Target, a DNA-binding MarR family transcriptional regulator from Actinomycetes: MGSVADALVHISRLVDRVFADVAREQGLTPQQVHLLCLVDTGAIGMKELAEALDLEKSSLTGLVDRVARRGLITRIPDDHDRRACRVTVTDEGARVSAICHREIIRRLEALADHMADADKETLAKLAAQLSDEPDAVAAPVHTGRIHTGQK
Starting binder, a nanobody: QVQLVESGGGLVQAGGSLRLSCAASRRTSDFYAMAWFRQAPGKEREFVAKIQWMYNFKTYGDSVKGRFTISRDKGKNTVYLQMDSLKPEDTAVYYCAAIESPSAYFDESSVDYWGQGTQVTVSS

Backbone model:
């Protein structure tokens, strides 16, 4: 068995592939799926969204425009600042987001179908221990992103 | 059927702290999001905090931001709400909520499962 680092790199590539495949089946990029899944349980301001996606303002604006053009999200005025906007999901966006979530979870769980239940529980516990590094994992986009050449 | 059981409520002095727990009958990671809502007497239920499946992304209501922290227990079926710098205005019944599917509207209608609630009373 290789080092922990080798294992993490391999697992990261498996996860990235699942995200990429599910996104492609919906005609989206993985980054567009991430945006959709962040705004699909409540409207989020552009500043908070840029931070969550680790994007500069201009990059976020382009991403939002592209997903909005698909009819999946929309901008609404911020109740507390008329110069600001929030991003929320449309009914179609919620439908697509639910499909993506269900398929991503199903396929990620399927990666472990050959493992005993106790080993799956151990894997989940150990993975949770790794994610406890507060300052080292503040920007999760770096480890979950897949580049398919369409970016 | 999903069951959510809150605990940790009680009486506390202004400026104090409480930690609420919500035990779920399924893994909290199986839900799209877990959330806390609260309802003060005579008022509508209001959003407090949520944690989403996507990278455990956390969002907070404006009135509690910087004072409250939502988290999940790793490998267990529990979600927490750490409440610091409590104010009399935080007095309410606090409800744990689980969300199975995304919705275009984020309010109590988007919640699929509710807990029974736990009372938090902050005295001045």
């Amino acid at each position: 068995m290789g080092s922990v680092a080798d294992a993490l790199v391999h697992i990261s590539r498996l996860v990235d592939r699942v995200f990429a495949d599910v996104a492609r089946e919906q005609g989206l990029t993985p980054q567009q799926v991430h945006l959709l899944c962040l705004v699909d349980t409540g409207a989020i301001g552009m500043k908070e969204l840029a931070e969550a996606l680790d994007l500069e303002k201009s990059s976020l604006t382009g991403l939002v425009d592209r997903v909005a053009r698909r009819g999946l999200i929309t901008r609404i005025p911020d109740d507390h600042d008329r110069r600001a906007c929030r991003v929320t999901v449309t009914d179609e966006g919620a439908r697509v987001s639910a499909i993506c979530h269900r398929e991503i979870i199903r396929r990620l769980e399927a990666l472990a179908d050959h493992m005993a239940d106790a080993d799956k529980e151990t894997l989940a516990k150990l993975a949770a221990q790794l994610s406890d590094e507060p300052d080292a994992v503040a920007a999760p986009v770096h480890t979950g992103r897949i580049h398919t050449g369409q970016k | 059927q999903v069951q959510l059981v809150e605990s940790g409520g009680g009486l506390v002095q202004a400026g104090g702290s409480l930690r609420l727990s919500c035990a779920a009958s399924r893994r909290t990671s199986d839900f799209y999001a877990m959330a806390w809502f609260r309802q003060a007497p005579g008022k509508e239920r209001e959003f407090v905090a949520k944690i989403q499946w996507m990278y455990n992304f956390k969002t907070y209501g404006d009135s509690v931001k910087g004072r409250f922290t939502i988290s999940r227990d790793k490998g267990k079926n529990t979600v927490y709400l750490q409440m610091d710098s409590l104010k009399p205005e935080d007095t309410a019944v606090y409800y744990c909520a689980a969300i199975e599917s995304p919705s275009a509207y984020f309010d109590e209608s988007s919640v699929d499962y509710w807990g029974q609630g736990t009372q938090v009373t902050v005295s001045s």

Binding here is predicted by a structure prediction model, and so are all the structures; nothing has been measured in an assay. Residues are numbered sequentially along each chain as shown, not by an antibody scheme.

The target offers a mostly helical surface. Greasy and aromatic residues (F19, L38, I104, I105) sit beside H34, C37 and H101, and a loop runs from D40 to I44. Acidic residues D40, E48, E109 and D132 are spread around the site.

The starting nanobody meets it with all three CDRs. In CDR1, R27 forms a salt bridge with the target's E109, and Y32 touches D40, T41 and H101. In CDR2, K50 hydrogen-bonds to T41, while W53, M54, Y55 and F57 cover the greasy helical surface. In CDR3, P102 rests on D40, A94 and A98, the backbone of S103 bonds to the backbone of D40, and F106 lies on T41 and G42. For each change below, try to guess the result before reading on.

What happens when CDR3 residue Y105, which has no steady contact with the target, becomes acidic in Y105E? Computed binding goes up, and Y105E becomes the parent. The contacts don't explain why: E105 has no steady partner either, the pose shifts, and F106 even loses its contact with the target's G42.

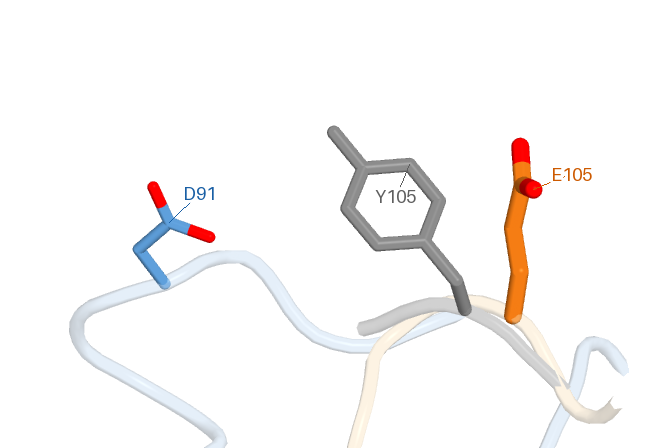
Close-up of Y105E, with the old side chain in gray, the new one in orange and the target's D91 in blue. These views use one predicted model apiece and draw its polar contacts as dashes; a bond that most other predictions lack is treated as absent in the text.

What if P102, the CDR3 proline resting on the target's D40 and A94, loses its side chain in P102G? This mutant ranks worse in the calculation, so the parent stays. G102 hardly reaches D40 or A94, probably because glycine has no side chain to fill the space. New contacts from W53 to C37 and from K74 to A128 don't make up the difference.

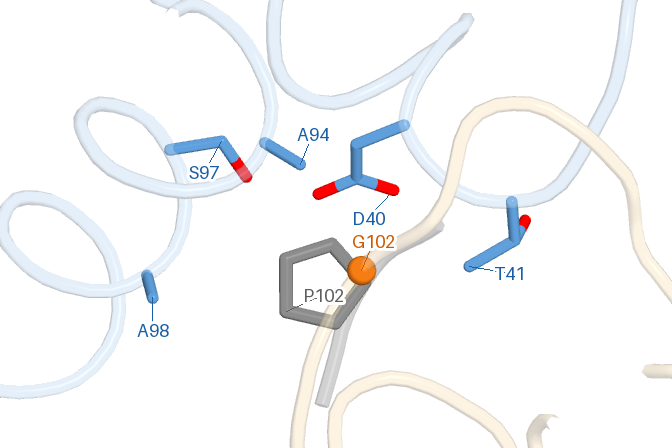
Close-up of P102G beside the target's D40, T41, A94, S97 and A98.

Next door, S103 bonds to the target's D40 through its backbone. Does an acidic side chain work there, in S103D? It is disfavored by the calculation, and the parent is kept. The backbone bond survives, so its loss can't be the cause. A likely reason is charge: the change puts a second negative group close to D40.

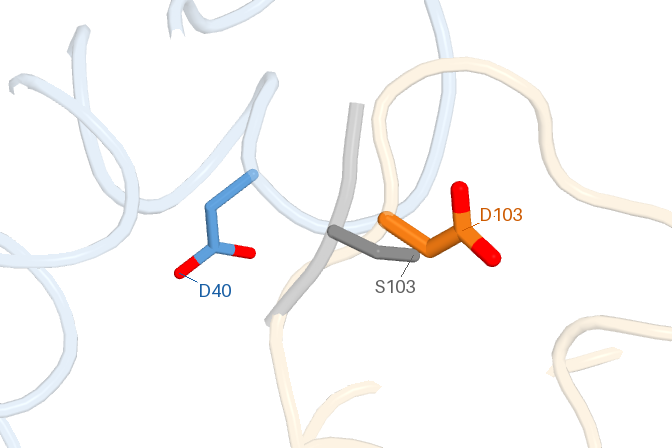
Close-up of S103D beside the target's D40.

K50, in CDR2, hydrogen-bonds to T41 on the target, to both its side chain and its backbone. Can a greasy chain of similar length replace it, as in K50M? The modelled interaction gets much weaker, and the parent stands. M50 still lies against T41 but makes neither hydrogen bond, and methionine's nonpolar side chain is probably a poor substitute for lysine here. A new contact between A104 and the target's D91 doesn't rescue the mutant.

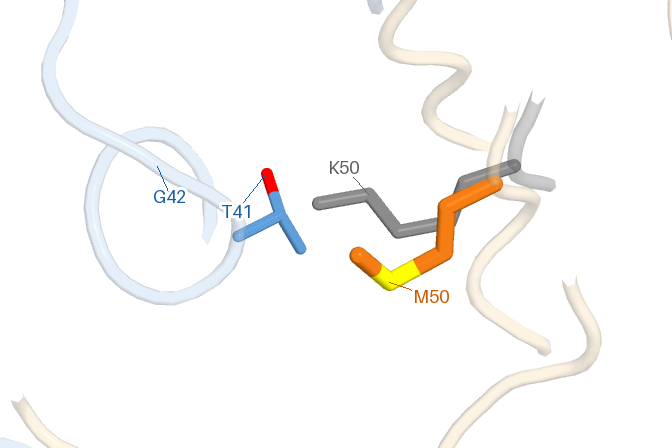
Close-up of K50M beside the target's T41 and G42.

Back at S103, what does a large aromatic side chain do, in S103Y? Computed binding falls sharply, and the parent is unchanged. Once again the backbone bond to D40 is kept while the pose shifts. Size is the plausible problem, since tyrosine is far bulkier than serine.

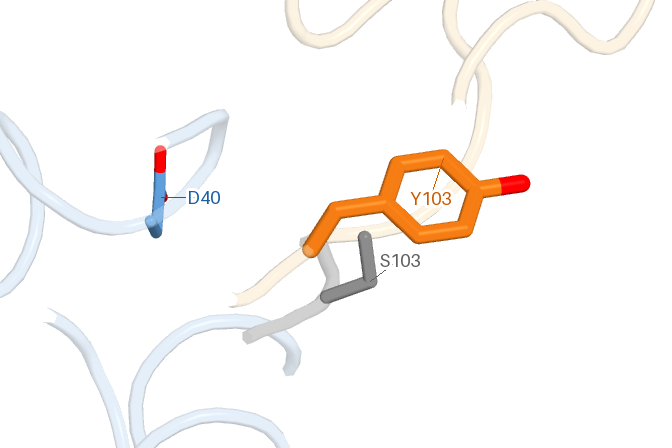
Close-up of S103Y beside the target's D40.

Could P102 give way to a long, positively charged side chain, in P102R, with the target's D40 so near? The mutant is a far poorer predicted binder, so the parent remains. The model doesn't settle on a reliable pose, which leaves no contacts to interpret. Arginine's bulk and charge may suit this spot badly, even with an acidic residue close by.

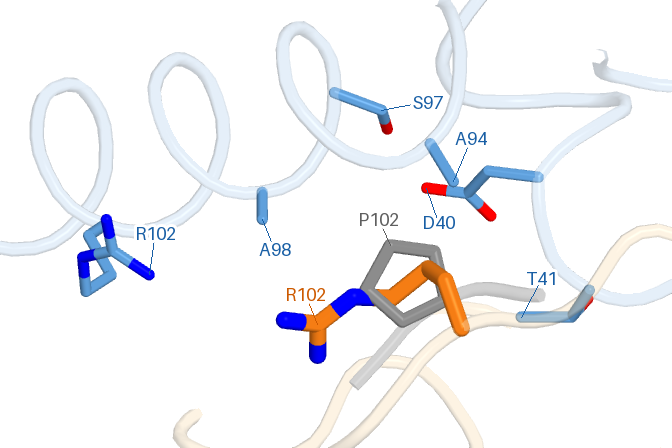
Close-up of P102R, with the target's D40, T41, A94, S97, A98 and its own R102 drawn.

In CDR2, Y55 lies against the target's H34. What if it becomes arginine, in Y55R? This is strongly disfavored by the calculation, and the parent is retained. R55 has only slight contact with H34 and A52. Other residues gain some: M54 reaches H34, K74 reaches D132 and F106 reaches G42. They don't compensate, perhaps because a charged side chain is costly next to such a greasy surface.

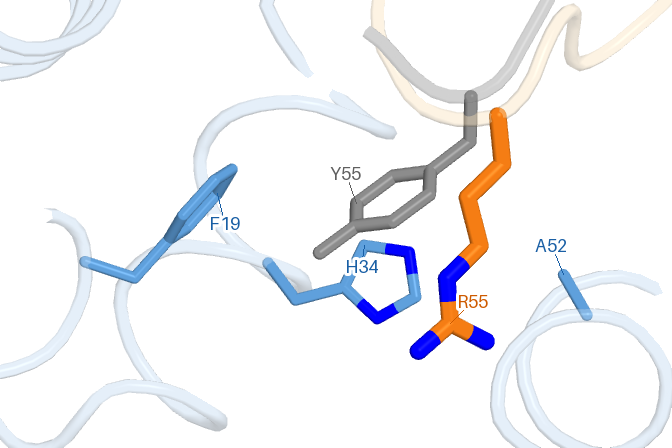
Close-up of Y55R beside the target's F19, H34 and A52.

Does P102 tolerate a polar ring, in P102H? The mutant ranks worse by computation, and the parent holds its place. H102 keeps its contact with the target's A94 but trades D40 for V89. Elsewhere the tally looks richer: the backbone of S29 bonds to H101, W53 touches C37 and M54 touches H34. The contacts therefore don't explain the drop.

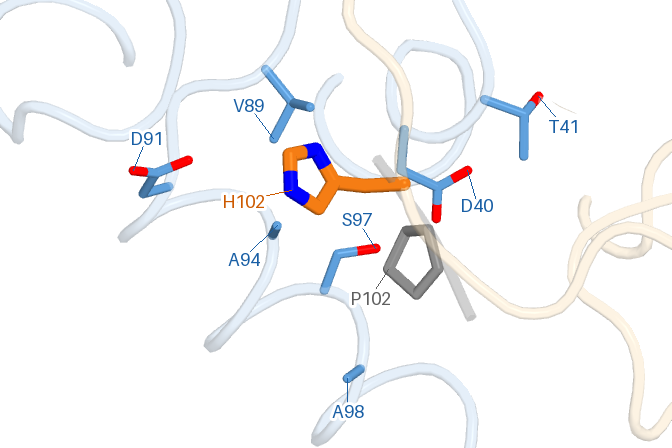
Close-up of P102H beside the target's D40, T41, V89, D91, A94, S97 and A98.

At K50, would an aromatic side chain do what a greasy, flexible one doesn't, in K50F? Computed binding again goes down by a wide margin, and the parent stays. No dependable pose emerges. Like methionine, phenylalanine can't supply the side-chain hydrogen bonds that lysine makes to T41, which is the likeliest reason.

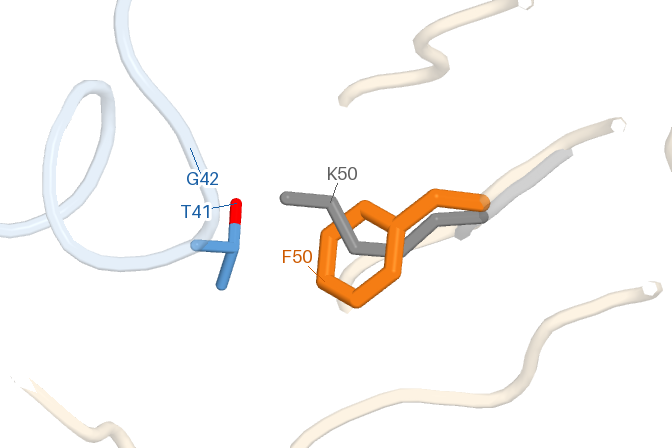
Close-up of K50F beside the target's T41 and G42.

A104, in CDR3, bonds to the target's T88 through its backbone. Is there room for a bigger greasy side chain, in A104L? It turns out a poorer predicted binder, and the parent is kept. L104 holds the bond to T88 and adds contacts with V89, T90 and D91, so more touching doesn't mean a better rank. The extra bulk may cost more than it brings.

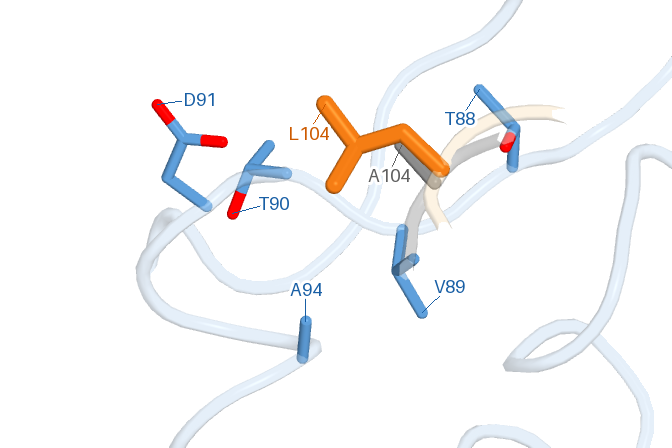
Close-up of A104L beside the target's T88, V89, T90, D91 and A94.

What about a larger greasy side chain at P102, in P102I? By the calculation this mutant ranks worse, leaving the parent in place. I102 touches D40 and A94 as proline does, and S97 and A98 besides, while E105 gains a salt bridge with the target's R86. Against that, Y32 loses its contact with D40. On balance the contacts don't account for the result.

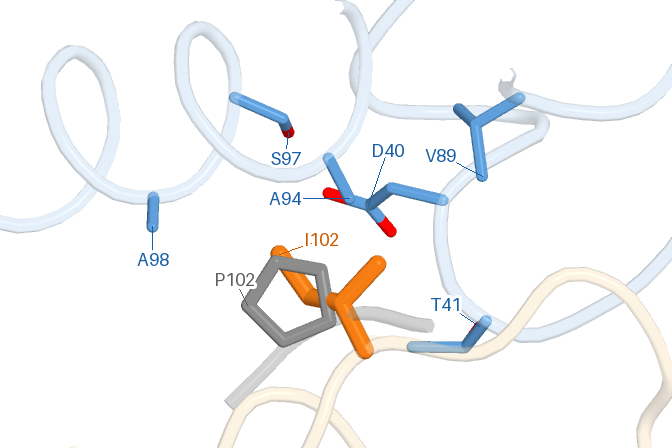
Close-up of P102I beside the target's D40, T41, V89, A94, S97 and A98.

F31, in CDR1, has only a light touch on the target's H101. Does it matter if it becomes acidic, in F31E? The modelled interaction gets far weaker, and the parent stands. There is no trustworthy pose to read, and F31's slight contact doesn't explain so large a fall. What is certain is that the change swaps a greasy aromatic ring for a negative charge.

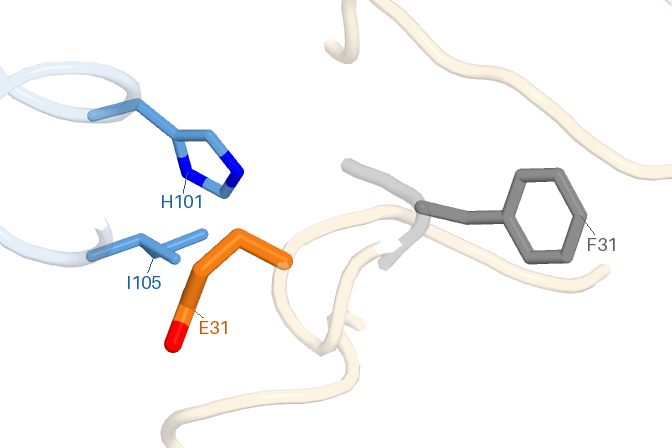
Close-up of F31E, laid onto the earlier design's pose, beside the target's H101 and I105.

If A104 is trimmed instead of enlarged, in A104G, what follows? Computed binding is about level, so the parent is retained. The backbone bond to T88 remains, and alanine's side chain is so small that little is lost with it.

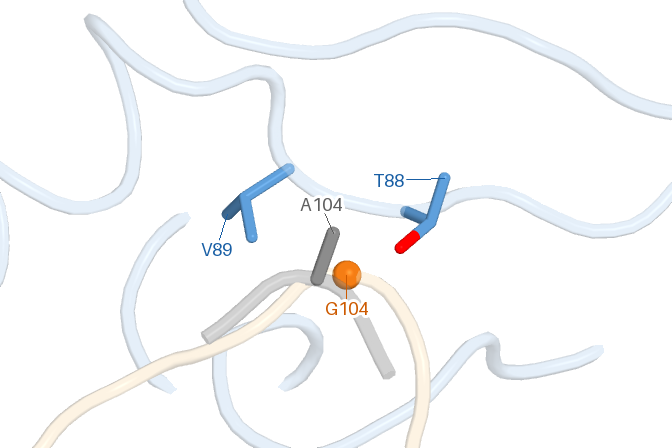
Close-up of A104G beside the target's T88 and V89.

And if Y55 becomes a small polar residue, in Y55T? The calculation scores this mutant and the parent about the same, and the parent is kept. T55 leaves H34 for C37 and L38, while W53 loses its contact with H101. Seemingly the aromatic ring isn't essential here, and a small uncharged side chain can stand in for it.

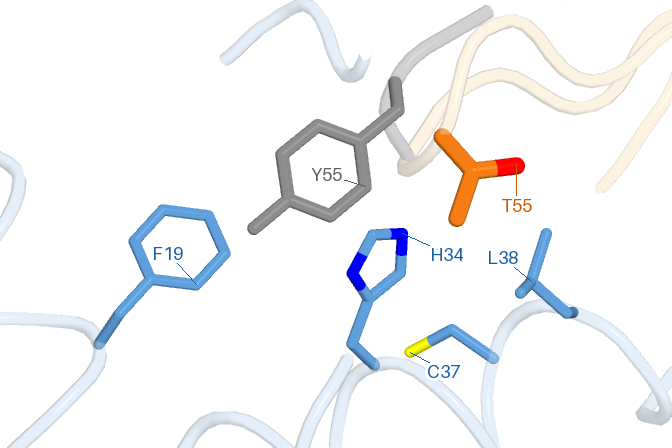
Close-up of Y55T beside the target's F19, H34, C37 and L38.

Y32, in CDR1, rests on the target's D40, T41 and H101. What does a positive charge do there, in Y32R? Computed binding rises by a large margin, and Y32R joins Y105E in a new parent. R32 keeps all three contacts, adds A98 and forms a salt bridge with D40. That pairing of opposite charges is the likely reason, although the pose also shifts: R27 lies closer along E109, the backbone of S29 bonds to H101, and W53 reaches C37.

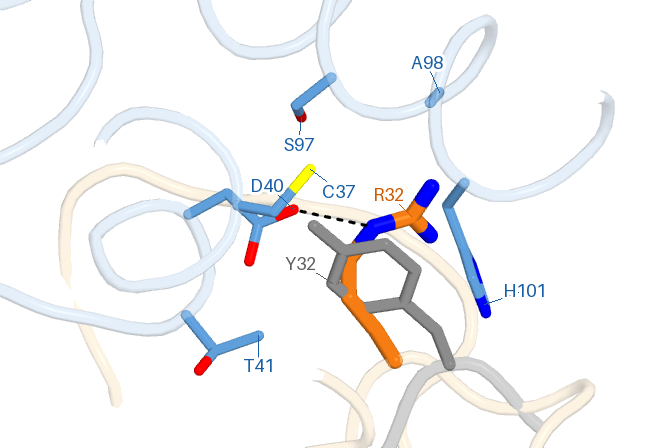
Close-up of Y32R beside the target's C37, D40, T41, S97, A98 and H101.

The best design overall carries Y105E + Y32R, and it ranks far better than the starting nanobody in the calculation: QVQLVESGGGLVQAGGSLRLSCAASRRTSDFRAMAWFRQAPGKEREFVAKIQWMYNFKTYGDSVKGRFTISRDKGKNTVYLQMDSLKPEDTAVYYCAAIESPSAEFDESSVDYWGQGTQVTVSS

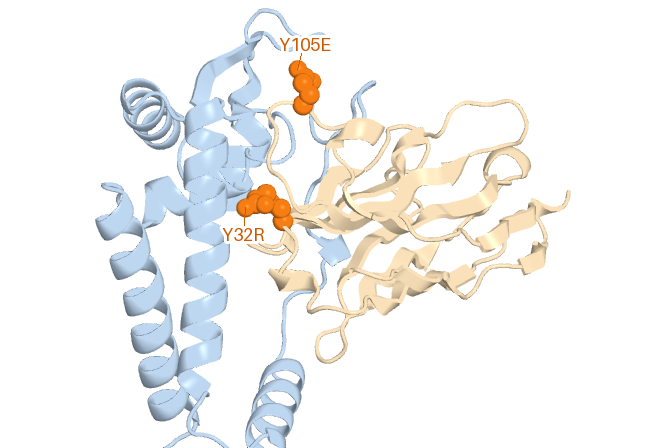
The whole final complex, with the target in pale blue, the binder in pale orange and the two changed side chains as orange spheres.

What, then, does this target want from a binder? The predictions favor a positive charge at position 32, facing the target's D40, and that change brings the largest gain. Position 50 wants a side chain that can hydrogen-bond to T41: lysine does, and both nonpolar replacements fall far behind.

In CDR3, small and compact is the safer choice. Proline at 102 outranks glycine, histidine, isoleucine and arginine, though the contacts explain this only in part. Position 103 favors serine over a negative charge or a large ring, and position 104 accepts alanine or glycine but not leucine. At 105, glutamate is preferred to tyrosine for reasons the model doesn't show.

In CDR2, position 55 accepts tyrosine or threonine but not arginine, so a positive charge helps only where it has a suitable partner. W53, M54 and F57 cover the greasy helices, and R27 pairs with E109. These four are never varied, so their importance is inferred from contacts alone. F31 is best left as it is, or at least not made acidic.

The main things to avoid are nonpolar side chains at 50, bulk at 103 and 104, and charge at 55 or 102. It is also unwise to judge a change by its contacts alone, since several mutants here gain contacts and still rank worse.